Target, plasmid maintenance system killer protein: MKVILSDKLKKSIGEDYRHLNKKAGQYSRVFKRRINEIKSMANCGDYLRYGLGNPHLLDGDFEGHLGVNISSNYRLIVRLCTSDYSPESLAACDKVIIEGVVDYHGKRSWIIP

Starting design, a 74-residue minibinder: GIKIYIINKEVGYSEKDIKKVEKIALKAGRKFEKEHKVKIDIVIFLQDDGAVILFRNAKTKKVLDKFSIPLKLN

This is the structural model for those sequences.
Amino acid sequence: MKVILSDKLKKSIGEDYRHLNKKAGQYSRVFKRRINEIKSMANCGDYLRYGLGNPHLLDGDFEGHLGVNISSNYRLIVRLCTSDYSPESLAACDKVIIEGVVDYHGKRSWIIP
Amino acid sequence: GIKIYIINKEVGYSEKDIKKVEKIALKAGRKFEKEHKVKIDIVIFLQDDGAVILFRNAKTKKVLDKFSIPLKLN
Repeated sequence: MKVILSDKLKKSIGEDYRHLNKKAGQYSRVFKRRINEIKSMANCGDYLRYGLGNPHLLDGDFEGHLGVNISSNYRLIVRLCTSDYSPESLAACDKVIIEGVVDYHGKRSWIIP
Repeated sequence: GIKIYIINKEVGYSEKDIKKVEKIALKAGRKFEKEHKVKIDIVIFLQDDGAVILFRNAKTKKVLDKFSIPLKLN
């Protein structure tokens, strides 16, 4: 599956992740693991069903995104490049955009970018 | 043969443990191919508490099965 970093995320950590450790600290390894795992999956439907880190559809302000566990409180936020979240559309969706990492505890504040 | 893809090698399992996981996954994969009459690829996700194995259709890449093999890091 094609995985793109958002423009904001690229500016924060670099396209090659050269600033990731500075921004993410102890979560850098898990962040990279999640990206590698998403890249290895064929489509969003398979990732939602079989992906590591309990990938799940989000609602509200994060509608159209997945949350994926980085830690007990931190989630990788993944935008689905599809306008429709039916099983058929998710199986056809082979491109995602990584937005960053959010702390789910309390007010859902961004940690990265 | 069956293609094996190993993801997250940087987790740090020994070469011996990775080969053990490959052998287990391959044995199960050959049985799966025979029983279901399909060709598969195997994807191995290394994690801190072991490996997660996916069998997928070799042509379509559709996931067909998922299971885990526990391992300990030193």

The site on the target combines a polar helical surface (Arg33, Asn36, Glu37 and Ser40) with a more hydrophobic patch (Met41, Tyr50 and Leu52), and extends to Ala42, Asn43, Asp46 and Ala91. The binder meets it with four strands and their loops. All structures here are predicted, and every statement about binding is computed from them rather than measured.

Each step makes one replacement in the template, the best design so far. Replaced residues always belong to the binder.

## Step 1: Lys62→Phe

Lys62, in a loop, only grazes target Asp46. With phenylalanine in its place, predicted affinity increases, and the variant becomes the template. The ring lightly touches target Asn43, Asp46 and Ala91. Binder Val63 gains a backbone hydrogen bond to target Asp46, while binder Ile7 loses its packing against target Glu37. The nonpolar ring may help seat this loop.

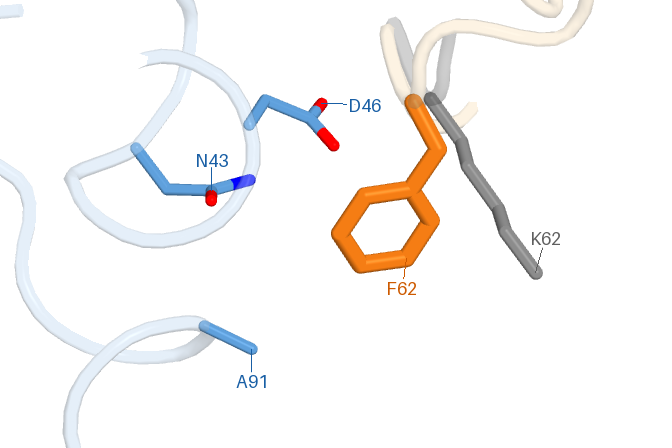
Lys62→Phe, with the old side chain in gray, the new one in orange, and target Asn43, Asp46 and Ala91 in blue. The close-ups each come from a single predicted structure, whose polar contacts are dashed; some don't hold up in repeat predictions, and the text doesn't count them.

## Step 2: Phe45→Pro

Phe45, on strand 2, lies against target Glu37, Met41 and Leu52. Proline leaves predicted affinity about the same and is not retained. Of these partners it keeps only Leu52. Binder Leu54 loses target Met41, and binder Ile7 trades target Asn36 and Ser40 for Glu37. The contacts do not explain why these losses are tolerated.

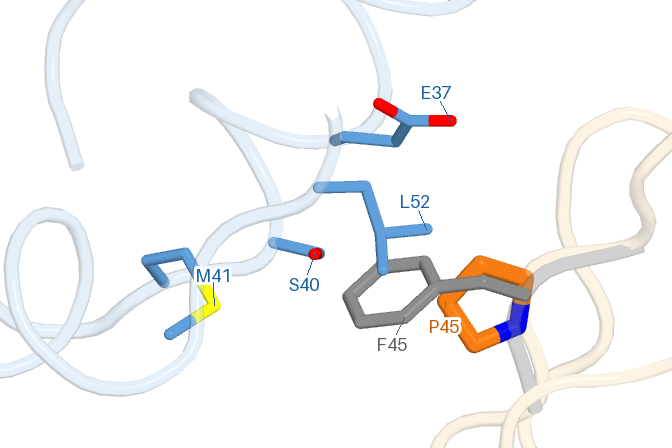
Phe45→Pro beside target Glu37, Ser40, Met41 and Leu52.

## Step 3: Val43→Ile

Val43, also on strand 2, makes marginal contact with target Ser40. The isoleucine variant is superior by the score and is carried forward. Its contact remains marginal, and binder Arg56 loses its hydrogen bond to the target Ser40 backbone. The extra methyl group might improve local packing, but the contacts offer no clear explanation.

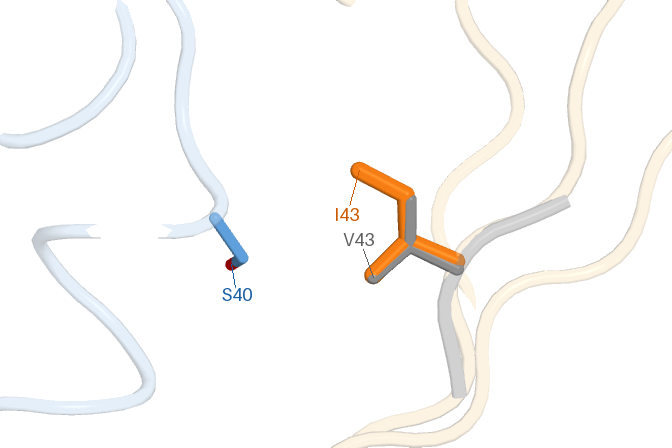
Val43→Ile near target Ser40.

## Step 4: Lys61→Thr

Loop residue Lys61 brushes target Ala42 and Asp46. The threonine variant is predicted to bind worse, so lysine stays. Threonine makes the same faint contacts, which suggests that the cost may lie in removing a positive charge near the acidic Asp46.

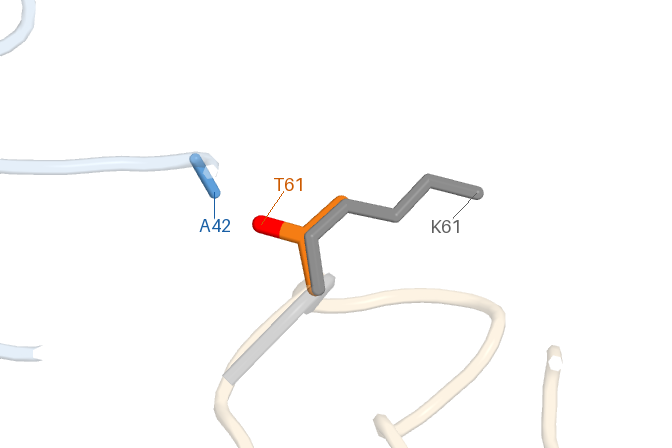
Lys61→Thr near target Ala42.

## Step 5: Asp41→Gln

Asp41, on strand 2, has no persistent contact with the target. Predicted affinity increases with glutamine, which joins the template. It has no steady partner either, but binder Arg56 recovers its hydrogen bond to the target Ser40 backbone. The benefit is probably indirect, perhaps because glutamine suits a strand better than aspartate does.

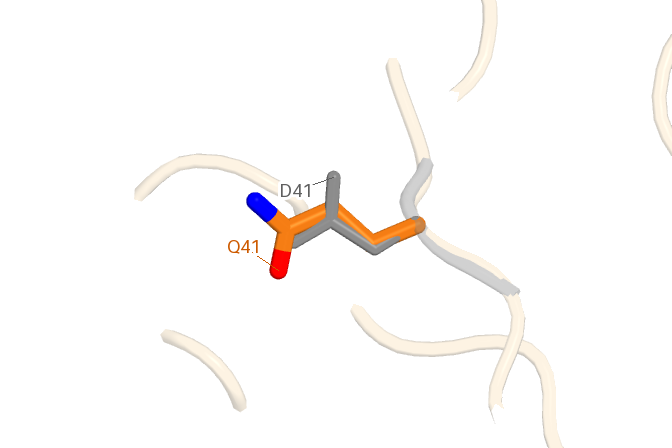
Asp41→Gln, with no target residue close enough to be drawn.

## Step 6: Lys37→Gly

Lys37 occupies a loop and does not steadily engage the target. The glycine variant is comparable by the score, and the template stands. Glycine likewise makes no lasting contact, so this side chain appears to matter little to the interface.

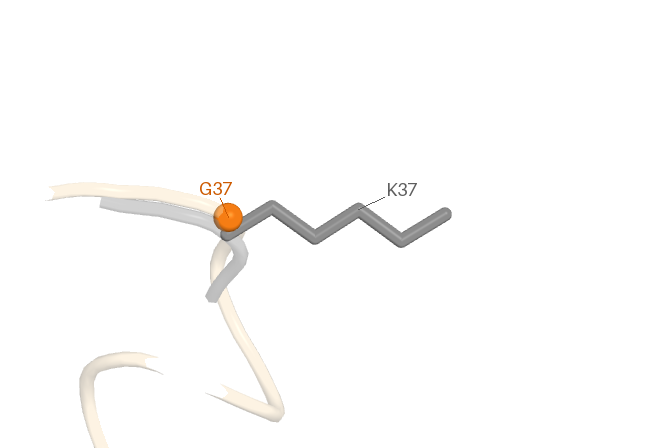
Lys37→Gly, with no target residue within drawing distance.

## Step 7: Val63→Leu

Val63, in a loop, rests against target Asp46 and Tyr50 and hydrogen-bonds to Asp46 through its backbone. Predicted affinity decreases sharply with leucine, which is discarded. The pose shifts, and Leu63 merely skims Tyr50. Binder Asn8, Glu10 and Ile43 gain contacts, but binder Ile7, Leu54 and Arg56 lose theirs with target Asn36, Met41 and Ser40, respectively. The longer side chain probably does not fit the space that valine fills.

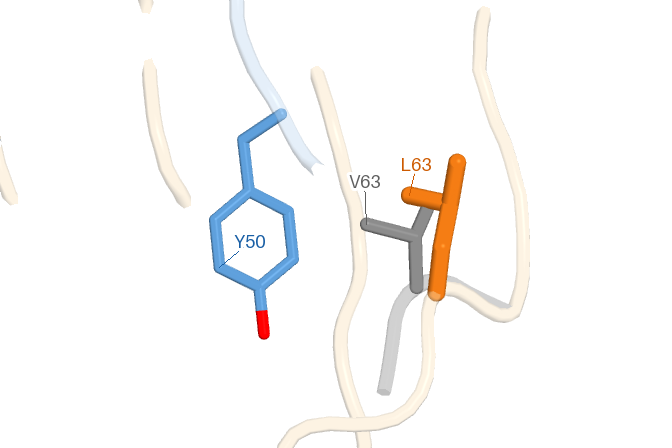
Val63→Leu near target Tyr50, with the old binder laid onto the new pose.

## Step 8: Arg56→Tyr

From strand 3, Arg56 hydrogen-bonds to the backbone of target Ser40. The tyrosine variant is far inferior by the score, and arginine is kept. Tyrosine finds no steady partner; binder Ile43 gains packing against target Ser40, while binder Ile7 loses it against target Glu37. A rigid ring probably cannot reach the backbone as the flexible arginine does. Step 3 tolerates losing that bond, so arginine's charge or shape may also count.

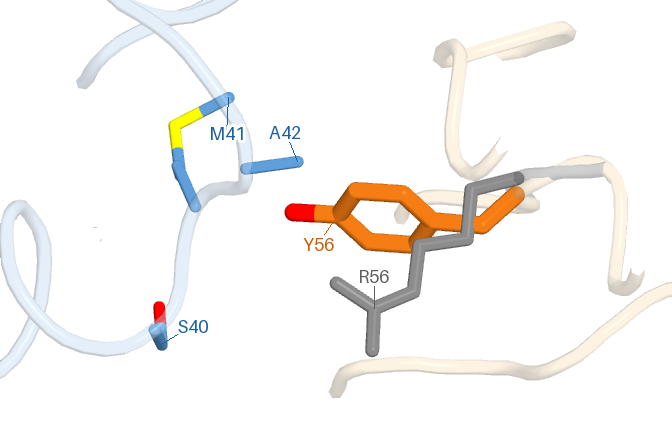
Arg56→Tyr beside target Ser40, Met41 and Ala42.

## Step 9: Gln41→Glu

Gln41, introduced in step 5, has no stable partner on the target. The glutamate variant is predicted to bind about equally well, and glutamine remains. No steady contact appears. Since restoring the negative charge has little effect, the earlier gain over aspartate more likely reflects side-chain length or strand preference.

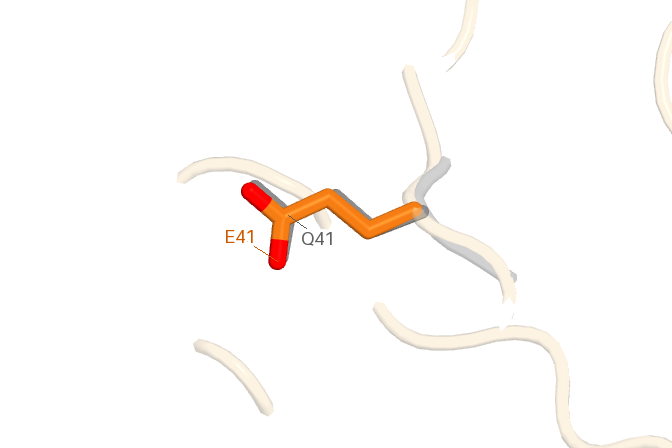
Gln41→Glu, with no target residue near enough to show.

## Step 10: Phe62→Asn

In the current template, Phe62 sits against target Ala91. Asparagine decreases predicted affinity and is not adopted. It gives up Ala91 and only grazes target Asn43 and Asp46, although binder Gln47 gains a hydrogen bond to target Glu37. Together with step 1, this suggests a preference for a large nonpolar group over a polar one.

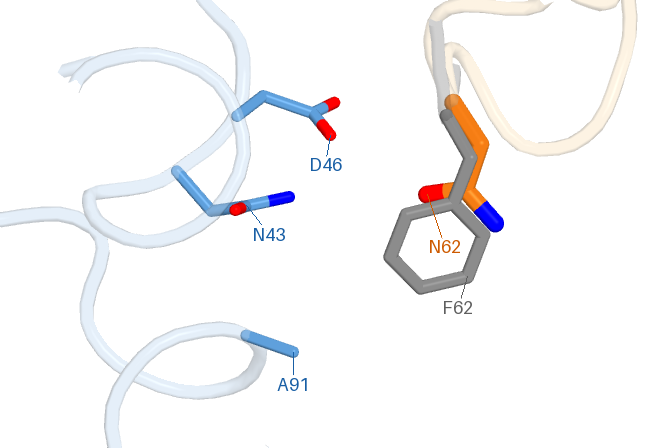
Phe62→Asn among target Asn43, Asp46 and Ala91.

## Step 11: Lys66→Met

Lys66, on strand 4, lies along target Tyr50 and hydrogen-bonds to its backbone. By the score, the methionine variant is inferior, leaving the template unchanged. Methionine preserves the packing but not the hydrogen bond, and binder Phe45 loses contact with target Met41. The position seems to call for a hydrogen-bond donor as well as a long chain.

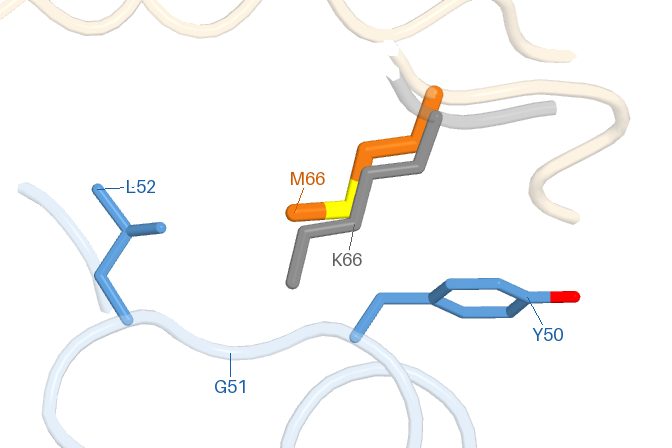
Lys66→Met beside target Tyr50, Gly51 and Leu52.

## Step 12: Gln47→Asp

Gln47, on strand 2, leans on target Leu52. With aspartate the design is predicted to bind better and becomes the template. Asp47 retains that contact and adds a salt bridge to target Arg33, whose backbone also gains a hydrogen bond from binder Asn8. Charge complementarity is the likely reason, as Asp47 joins binder Asp48 in pairing with this arginine.

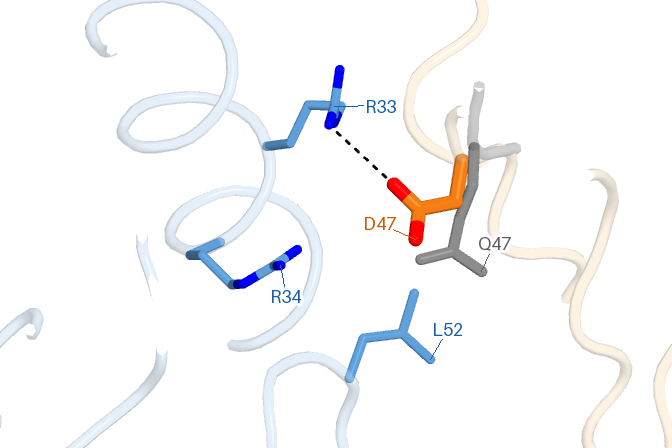
Gln47→Asp near target Arg33, Arg34 and Leu52.

## Step 13: Lys66→Arg

Lys66 still provides packing against target Tyr50 and a hydrogen bond to its backbone. Predicted affinity is essentially unchanged with arginine, so lysine stays. Arginine reproduces both interactions, supporting the inference that either long, positively charged donor can serve.

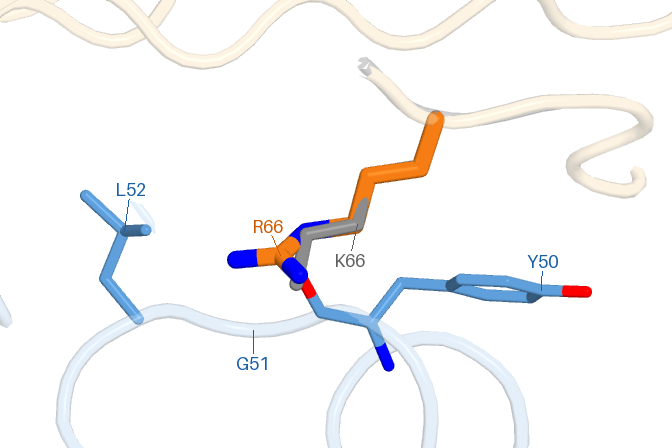
Lys66→Arg beside target Tyr50, Gly51 and Leu52.

## Step 14: Leu54→Met

Leu54, on strand 3, nestles against target Met41. The methionine variant is roughly level by the score and is not carried forward. It keeps that contact and also reaches target Tyr50. Both hydrophobic side chains appear to cover the patch adequately, with no evident benefit from the added reach.

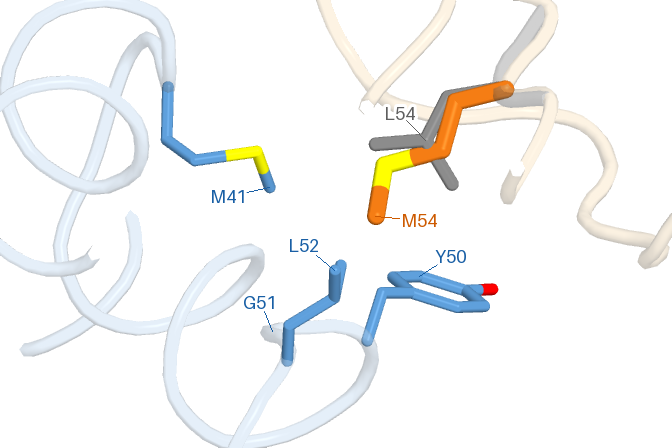
Leu54→Met among target Met41, Tyr50, Gly51 and Leu52.

## Step 15: Leu54→Gln

The same Leu54, in contact with target Met41, is now replaced by glutamine. Predicted affinity decreases greatly, and leucine is retained. The variant cannot be placed reliably on the target, so its contacts are unknown. Because the similarly sized methionine is tolerated, the likely problem is burying a polar amide against a hydrophobic surface.

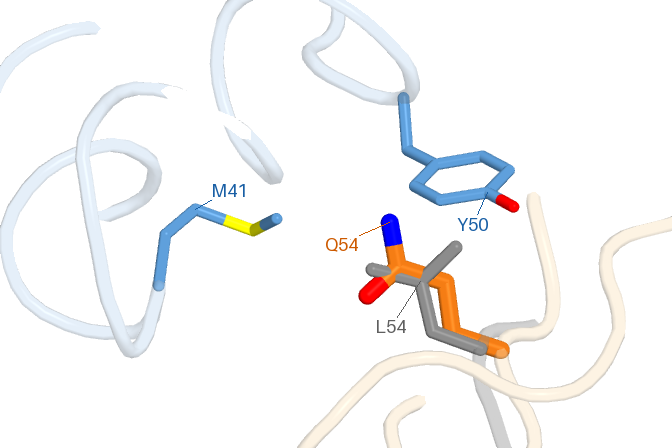
Leu54→Gln with target Met41 and Tyr50.

## Step 16: Val63→Glu

Val63 contacts target Asp46 and Tyr50, with its backbone hydrogen-bonded to the former. The glutamate variant is predicted to bind far worse and is discarded. No dependable binding arrangement emerges. Glutamate, like leucine, may be too long for this space, and its charge probably adds repulsion from Asp46.

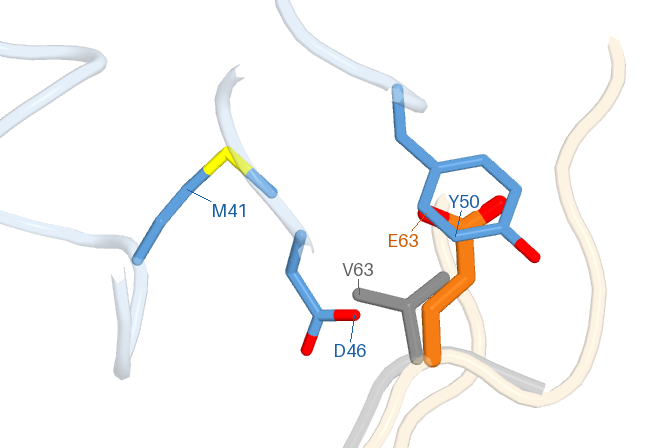
Val63→Glu, with the variant laid onto the earlier design's pose beside target Met41, Asp46 and Tyr50.

## The resulting design

The best design is the template from step 12: GIKIYIINKEVGYSEKDIKKVEKIALKAGRKFEKEHKVKIQIIIFLDDDGAVILFRNAKTKFVLDKFSIPLKLN

It carries Asp41→Gln, Val43→Ile, Gln47→Asp and Lys62→Phe. It is far superior to the starting design by the score, and its interface is predicted with confidence.

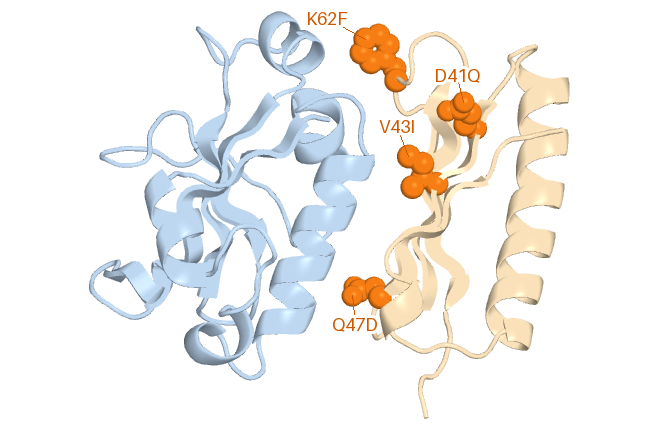
The whole final complex, with the target in pale blue, the binder in pale orange and the side chains that differ from the start as orange spheres.

## What the target favors

On the polar side of the site, the predictions favor acidic residues at binder positions 47 and 48, paired with target Arg33. Binder Ile7, Asn8, Glu10 and Val11 supply packing and hydrogen bonds along the same helix, although no replacements test them.

Over the hydrophobic patch, they favor leucine or methionine at binder position 54, against target Met41, and a compact valine at 63, against target Asp46 and Tyr50. Binder Phe45 and Val52 cover target Leu52, though position 45 tolerates proline. Long, positively charged donors suit the target backbone: arginine at binder position 56 for target Ser40, and lysine or arginine at 66 for target Tyr50. At the binder's margins, Phe62, Lys61, Ile43 and either glutamine or glutamate at 41 are preferred.

The predictions weigh most heavily against a longer or acidic side chain at binder position 63, a polar one at 54 and tyrosine at 56. They also disfavor removing the donor at 66, the ring at 62 or the lysine at 61.